The target, a DNA binding protein: MMKTEQAIIELLALPQLADSPARGRFTSGETADAASYLAEDIAEARVRISDEQRDGLLAGIEEYADGDRDLFEAYARLLNPENWE

The starting binder, a 126-residue nanobody: AVQLQASGGGFVQPGGSLRLSCAASGFIFTDFPSGWFRQAPGKEREFVSAIGAFDGNTYYADSVKGRFTISRDNSKNTVYLQMNSLRAEDTATYYCARNRRLYPPDLSDEAEYAVWGQGTQVTVSS

Predicted complex (target, then binder):
Amino acid sequence: MMKTEQAIIELLALPQLADSPARGRFTSGETADAASYLAEDIAEARVRISDEQRDGLLAGIEEYADGDRDLFEAYARLLNPENWE
Amino acid sequence: AVQLQASGGGFVQPGGSLRLSCAASGFIFTDFPSGWFRQAPGKEREFVSAIGAFDGNTYYADSVKGRFTISRDNSKNTVYLQMNSLRAEDTATYYCARNRRLYPPDLSDEAEYAVWGQGTQVTVSS
């Protein structure tokens, strides 16, 4: 998951996400779990991210969801800024 | 911001019924689990019921199973608690809450709920 790891590294450098629980998960090697925590924090804080960062997170979230299509789609909706209205 | 408003409490005789509502405003309420908790005077707040957001699975405390039904209307961003066969020991302030996680490991874990509604009083008395 180099794409996912890169997205997490970039996003954790942002001040709005500095206290995210994703940091502990990521440093423990739980990259897919870290992506799921970041998605929730990004939506709550309404942090703008790039398409590449979104795709990187969703790749990790796909592993986290482990075939649960409804769970994956819920995260995809969460990371779509049009749903933050 | 996400805001929750609980309503529907009141006075009822034993054996009666009430329906509580928890209306949400803000984004993506329907993608997060919701729960009901209650607190009687002098007691700790306790789990009553929860509903998973995307999977729709329902969970109940043993003390309310078979009498209470949680449901959700996604088109209205509202969660309901239908309370039947009410007893004196159901008297409490009832609170609704939204979980902080889309897929929390334990829907009964109060510490995982980040957004709370104001309570609504339910009193069951003769």
């Amino acid at each position: 998951m180099m794409k996912t790891e890169q997205a997490i590294i970039e996003l954790l450098a942002l001040p709005q996400l500095a206290d995210s629980p994703a940091r502990g998960r990521f440093t423990s090697g739980e990259t897919a779990d870290a992506a799921s925590y970041l998605a929730e924090d990004i939506a709550e804080a309404r942090v703008r991210i790039s398409d590449e960062q979104r795709d990187g997170l969703l790749a990790g979230i796909e592993e986290y969801a482990d075939g649960d299509r409804d769970l994956f789609e819920a995260y995809a909706r969460l990371l779509n800024p049009e749903n933050w209205e | 911001a996400v805001q929750l408003q609980a309503s529907g409490g009141g006075f009822v005789q034993p054996g009666g019924s009430l329906r509580l509502s928890c209306a949400a405003s803000g984004f993506i309420f329907t993608d997060f689990p919701s729960g009901w908790f209650r607190q009687a005077p002098g007691k700790e707040r306790e789990f009553v019921s929860a509903i998973g957001a995307f999977d729709g699975n329902t969970y109940y405390a043993d003390s309310v199973k078979g009498r209470f039904t949680i449901s959700r209307d996604n088109s209205k961003n509202t969660v309901y608690l239908q309370m039947n066969s009410l007893r004196a020991e159901d008297t409490a302030t009832y609170y609704c809450a939204r979980n902080r996680r889309l897929y929390p490991p334990d829907l009964s874990d109060e510490a995982e709920y980040a957004v709370w509604g104001q309570g609504t009083q339910v009193t069951v008395s003769s």

The site lies mostly on the target's helices. L71, A74, Y75 and L78 form a hydrophobic patch, with Y64, D70 and the positively charged R77 around it, while E40, D41 and E44 make an acidic stretch near Y37. The starting nanobody meets the hydrophobic patch with F32 in CDR1, F54 in CDR2, and L102 and Y103 in CDR3. Its D31, R98 and R101 form salt bridges with the target's R77, E44 and E40, respectively.

All structures and outcomes here are computed rather than measured, so read every effect on binding as a prediction. Residues are numbered sequentially along each chain, not by an antibody scheme. Each step makes one or more swaps in the parent, the best design up to that point, and is judged against it.

The first step, I28T+S34M+D109P, is predicted to bind better. In CDR1, I28 lay against the target's L78 and N83, whereas the smaller threonine only grazes R77. Binder positions 34 and 109 have no lasting contact before or after. Elsewhere, D31 settles against the target's A74, R100 pairs with its D41, and the backbone of Y103 hydrogen bonds to its Y64, though F32 leaves its L78. The loops may be sitting differently, but no one swap can take the credit. All three carry forward.

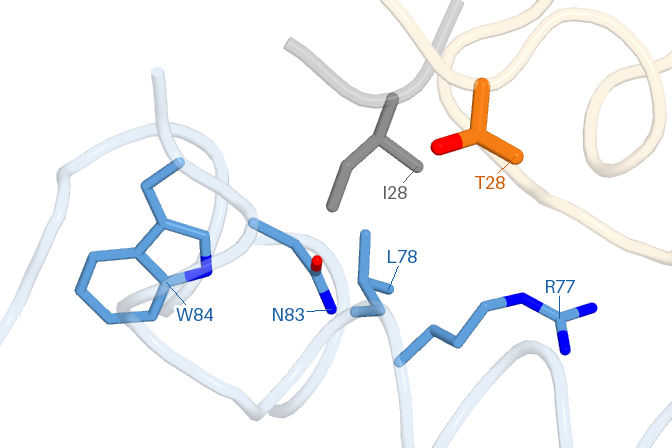
I28T beside the target's R77, L78, N83 and W84, with the old side chain in gray, the new one in orange and target residues in blue. Only one of the repeated predictions is pictured each time, with dashes for its possible hydrogen bonds; the text counts only contacts that most of the models share.

Y103V, in CDR3, is expected to help. Valine keeps the tyrosine's contact with the target's L71 and gives up the backbone hydrogen bond to its Y64. The binder's T28, F32 and R100 now rest against the target's R77, L78 and E44, respectively, while R101 loses hydrogen bonds to the target's S36 and Y37. A compact hydrophobic side chain may let the rest of the interface sit closer. This variant becomes the parent.

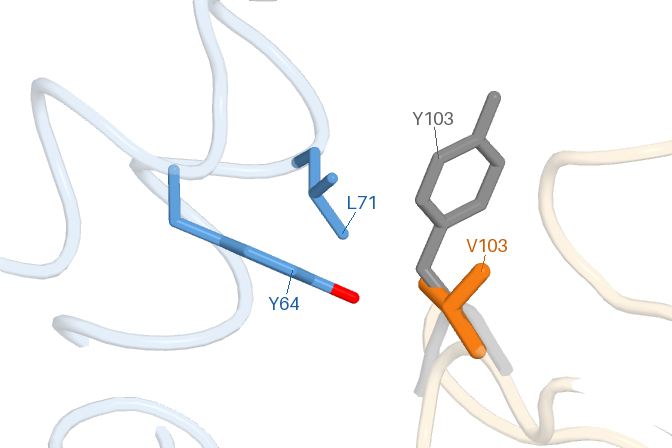
Y103V with the target's Y64 and L71.

With R101G, predicted binding is far worse. This CDR3 arginine lies along the target's Y37 and E40, hydrogen bonds to the Y37 backbone, and forms salt bridges with E40 and D41. Glycine has no side chain to do that work and may also loosen the loop. The variant cannot be placed reliably on the target, and the parent stands.

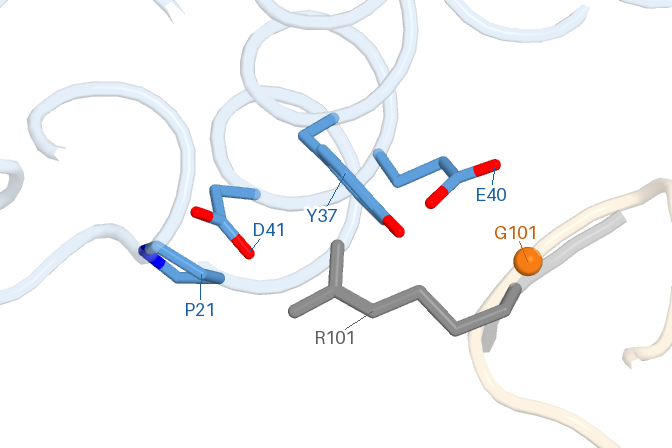
R101G among the target's P21, Y37, E40 and D41.

A114T is predicted to bind better. Alanine at this CDR3 position only brushes the target's E44, while threonine sits against it and makes a hydrogen bond. A hydroxyl is a natural partner for a carboxylate, which probably explains the gain. T114 joins the parent.

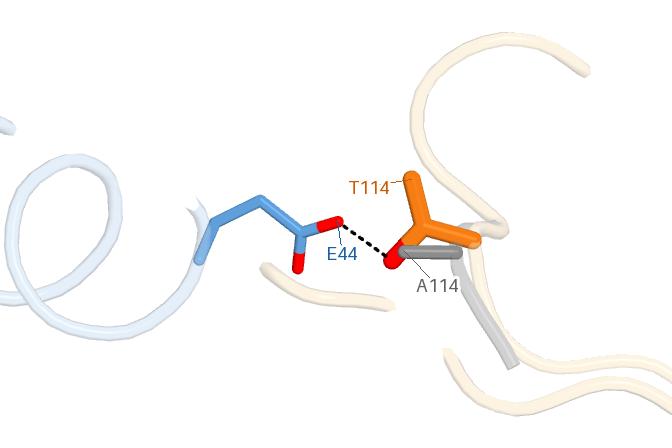
A114T next to the target's E44.

Back in CDR1, D31Y is expected to hurt badly. The aspartate touches the target's A74 and forms a salt bridge with its R77. Tyrosine reaches both residues but has no charge to offer, and the nanobody shifts on the target. Lost charge pairing and added bulk could both contribute. The parent keeps D31.

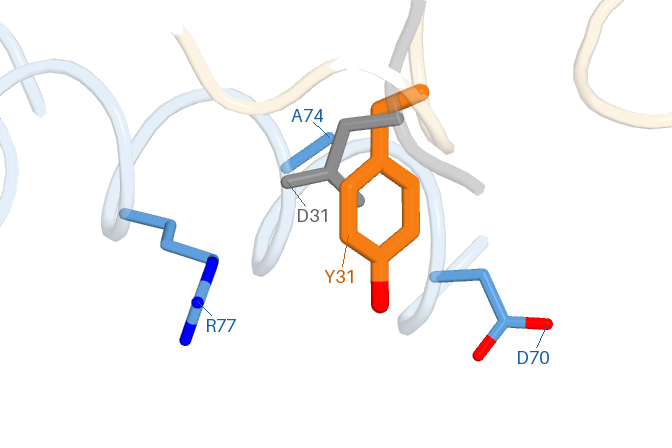
D31Y with the target's D70, A74 and R77.

D31N is also predicted to bind far worse, and is dropped. Asparagine is nearly the shape of aspartate and still touches the target's A74, but the salt bridge goes, and the binder's T28 loses the target's R77 as well. With size almost unchanged, the negative charge looks like the feature that matters.

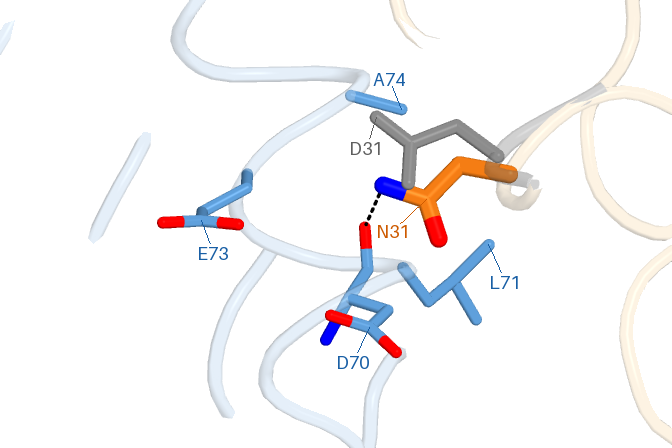
D31N near the target's D70, L71, E73 and A74, with the old binder overlaid on the new pose.

The CDR3 swap R100L is expected to hurt a great deal, so the arginine stays. In the parent it lies against the target's E44, and with leucine no dependable bound arrangement emerges. A long, positive side chain plausibly suits this acidic stretch in a way that a purely hydrophobic one cannot.

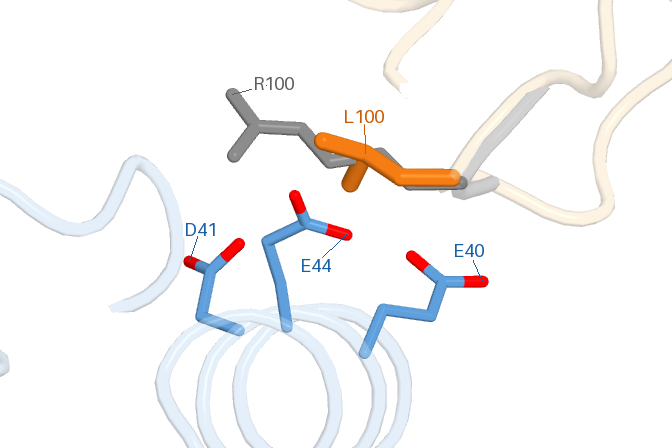
R100L superimposed on the parent's pose, beside the target's E40, D41 and E44.

F32M+F54E+V103E is predicted to bind far worse and goes no further. In the parent, F32 covers the target's L78, F54 its D70, L71 and A74, and V103 its L71. The variant's position on the target is uncertain. Putting glutamates against a hydrophobic patch, close to the target's acidic D70, is a likely problem, although the effects of the swaps cannot be separated.

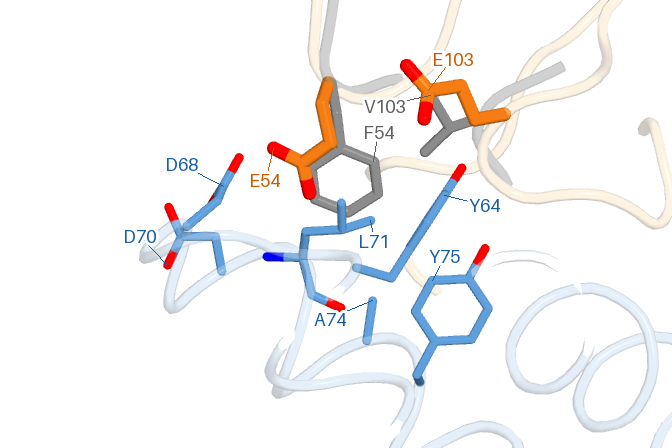
F54E and V103E placed on the parent's pose, with target residues including Y64, D70, L71 and A74.

For D31W, the prediction is much worse binding. Tryptophan spreads over the target's A74, R77 and L78 but cannot replace the salt bridge. Meanwhile T28 comes off the target's R77, F32 off its L78 and F54 off its A74, as though the ring crowds its neighbors. R101 gains a hydrogen bond to the target's Y37 and L102 leans on its E40, evidently without making up the loss. The parent is unchanged.

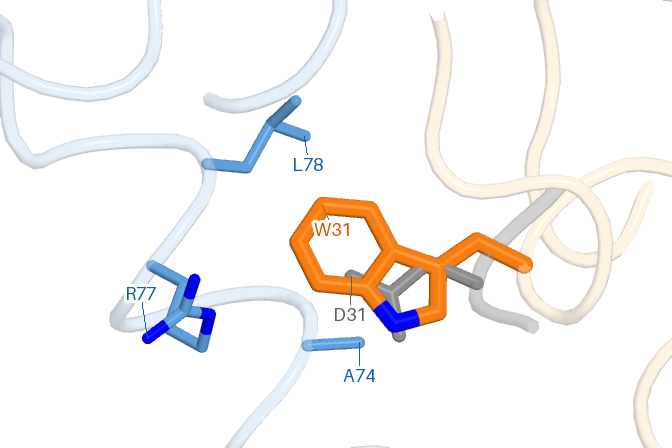
D31W with the target's A74, R77 and L78.

L102M is expected to hurt and is not kept. The CDR3 leucine nestles among the target's A74, Y75 and L78 while its backbone hydrogen bonds to the target's E40. Methionine does the same, so the contacts do not explain the difference. Leucine's particular shape may simply fit better.

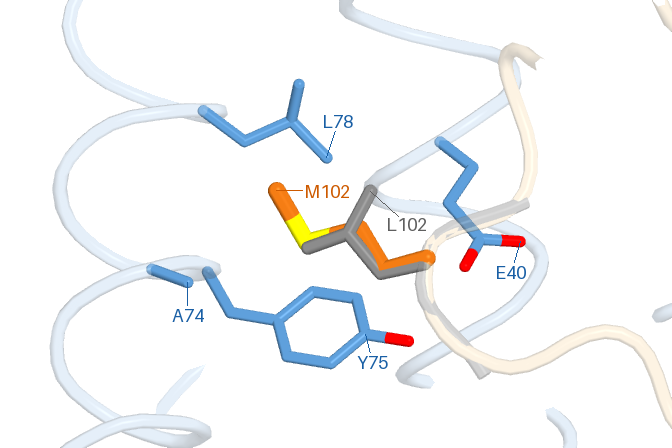
L102M among the target's E40, A74, Y75 and L78.

Together, R100N+V103T+T114S are predicted to make binding far worse. The parent's R100 and T114 both engage the target's E44, and V103 meets its L71. The swaps remove a positive charge, put a hydroxyl by that leucine and trim a methyl group from position 114. Any of these could matter, and there is no trustworthy model of the complex to inspect. None is kept.

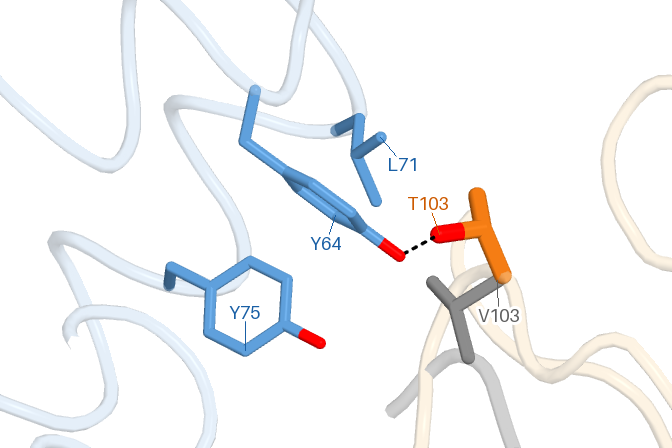
V103T with the target's Y64, L71 and Y75.

T28W+R101D+V103E is expected to hurt severely. W28 keeps contact with the target's R77 and adds a hydrogen bond to its N83, and E103 still touches its L71. But D101 loses the arginine's salt bridges and sets a negative charge close to the target's E40. That repulsion is a plausible cause, though the other swaps may share the blame. The parent holds.

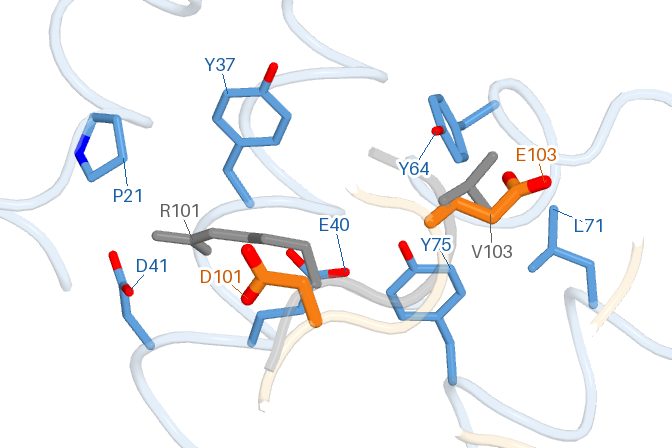
R101D and V103E with target residues including Y37, E40, D41 and L71.

Predicted binding is far worse for R100N+V103R+A111S, which is set aside. The binder's A111 has no regular contact to lose, so suspicion falls on removing the arginine beside the target's E44 and placing a charge against its L71. The model gives no reliable placement to check this. Net charge is unchanged, which suggests that where a charge sits matters.

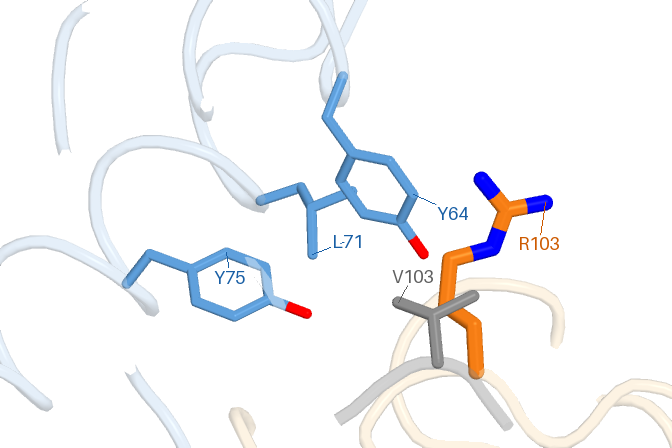
V103R overlaid on the parent's pose, near the target's Y64, L71 and Y75.

T28W+V103F+T114A is predicted to bind far worse. W28 adds a hydrogen bond to the target's N83, and F103 touches its L71 and restores the backbone bond to its Y64, but A114 gives up the bond to its E44. The binder's F32 and R100 lose their contacts, and R101 trades its bond to the target's Y37 backbone for others to S36 and Y37. This largely undoes the contact changes seen with Y103V and A114T, which may account for the result. The swaps are discarded.

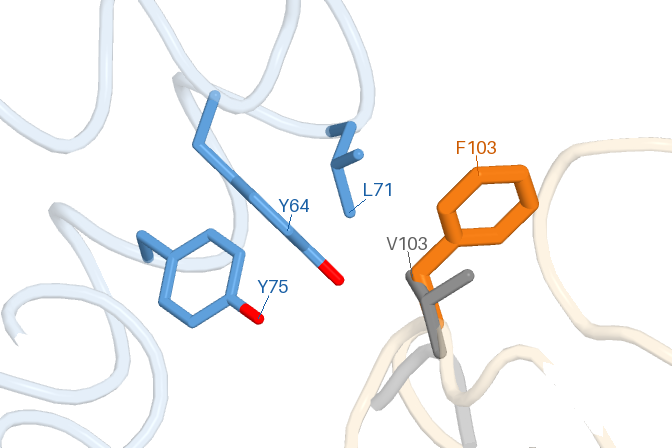
V103F beside the target's Y64, L71 and Y75.

D31I is expected to hurt, though less than the earlier swaps at this position. Isoleucine keeps contact with the target's A74 and loses the salt bridge to its R77, while the binder's V103 moves from the target's L71 to its Y64. A modest hydrophobic side chain may partly offset the missing charge, but the aspartate remains in the parent.

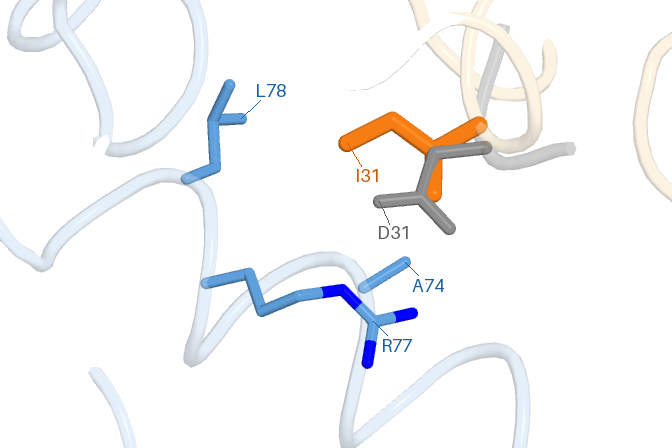
D31I with the target's A74, R77 and L78.

The combination F32Y+R100K+L102I is predicted to bind worse. Y32 still covers the target's L78, and K100 stays against its E44 while forming a salt bridge with its D41. I102 keeps most of leucine's contacts but no longer reaches the target's A74. That gap might be the cost, though no swap is isolated here, and none carries forward.

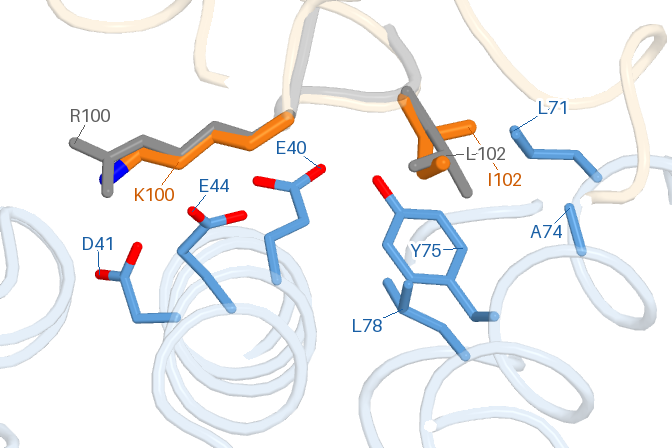
L102I and R100K with target residues including D41, E44, A74, Y75 and L78.

T28Q is expected to leave binding about the same. Glutamine rests on the target's R77 just as threonine does, so its extra length seems to add nothing at this CDR1 position. The parent retains T28.

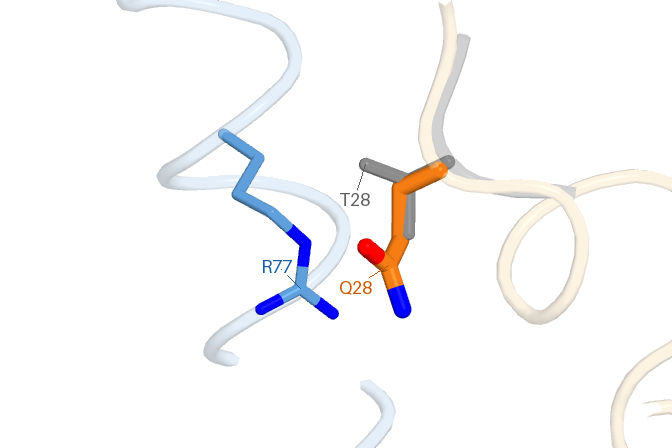
T28Q next to the target's R77.

With R101H, the nanobody is predicted to bind worse. Histidine touches the target's E40 and hydrogen bonds to it, but the salt bridges and the contacts with its Y37 disappear. Shorter and mostly neutral, it seems to do only part of arginine's job, consistent with a milder loss than glycine's. R101 stays.

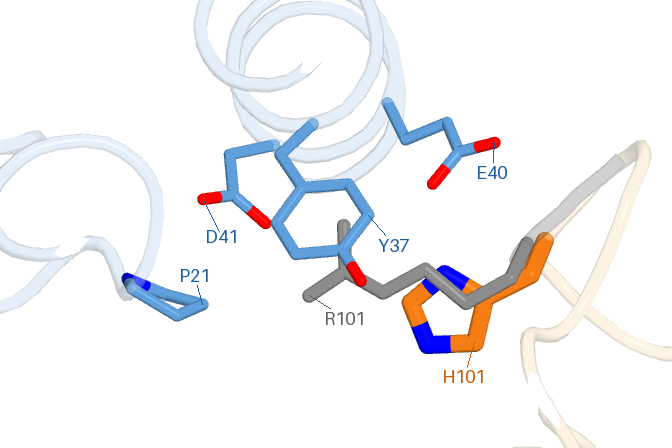
R101H among the target's P21, Y37, E40 and D41.

V103W is expected to hurt and is not adopted. Tryptophan keeps valine's contact with the target's L71, lies against its Y64 and regains the backbone hydrogen bond there. Yet T28 loses the target's R77, and R101 its bond to the target's Y37 backbone. As with tyrosine, a large ring here appears to win local contact at the expense of the wider fit.

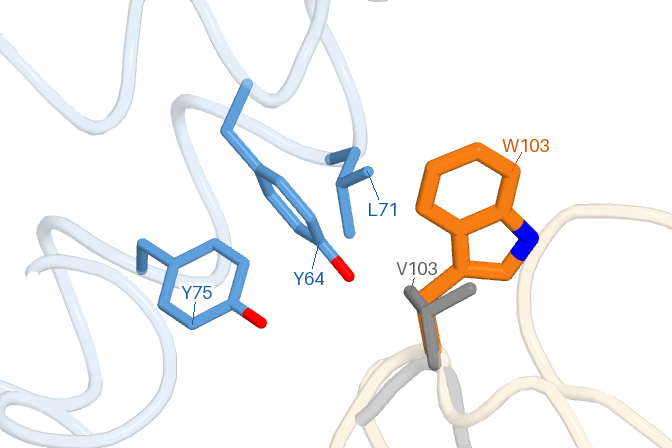
V103W with the target's Y64, L71 and Y75.

The best design of the series is I28T+S34M+Y103V+D109P+A114T. It is predicted to bind far better than the start, and its interface is modeled with confidence.

Its sequence: AVQLQASGGGFVQPGGSLRLSCAASGFTFTDFPMGWFRQAPGKEREFVSAIGAFDGNTYYADSVKGRFTISRDNSKNTVYLQMNSLRAEDTATYYCARNRRLVPPDLSPEAEYTVWGQGTQVTVSS

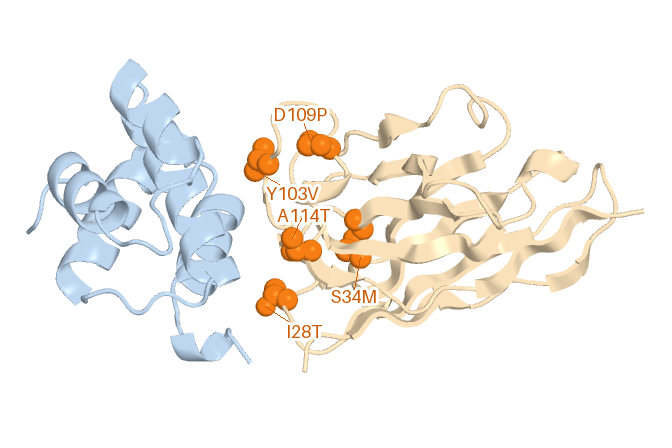
The whole final complex, with the target in pale blue, the binder in pale orange and side chains that differ from the start as orange spheres.

Against this target, the predictions favor a binder that covers the hydrophobic patch snugly and matches the charges around it. On the acidic side, that means R101 facing the target's E40 and D41, with R100 and the hydrogen-bonding T114 at its E44. Opposite the target's R77 they favor D31, which outranks every neutral replacement tried. Nearby, binder position 28 accepts threonine or glutamine.

Over the hydrophobic patch, they favor leucine at binder position 102, against the target's A74, Y75 and L78, and a compact valine at 103, against its L71. The binder's F32 and F54 complete the cover, although they were changed only in combinations, so their individual worth is less certain.

The predictions argue against removing the charges at binder positions 31, 100 and 101, and against large rings at 31 or 103. More tentatively, they disfavor charged side chains on the hydrophobic patch. Here, a bigger side chain that touches more of the target can still lower predicted binding, so check what its neighbors lose.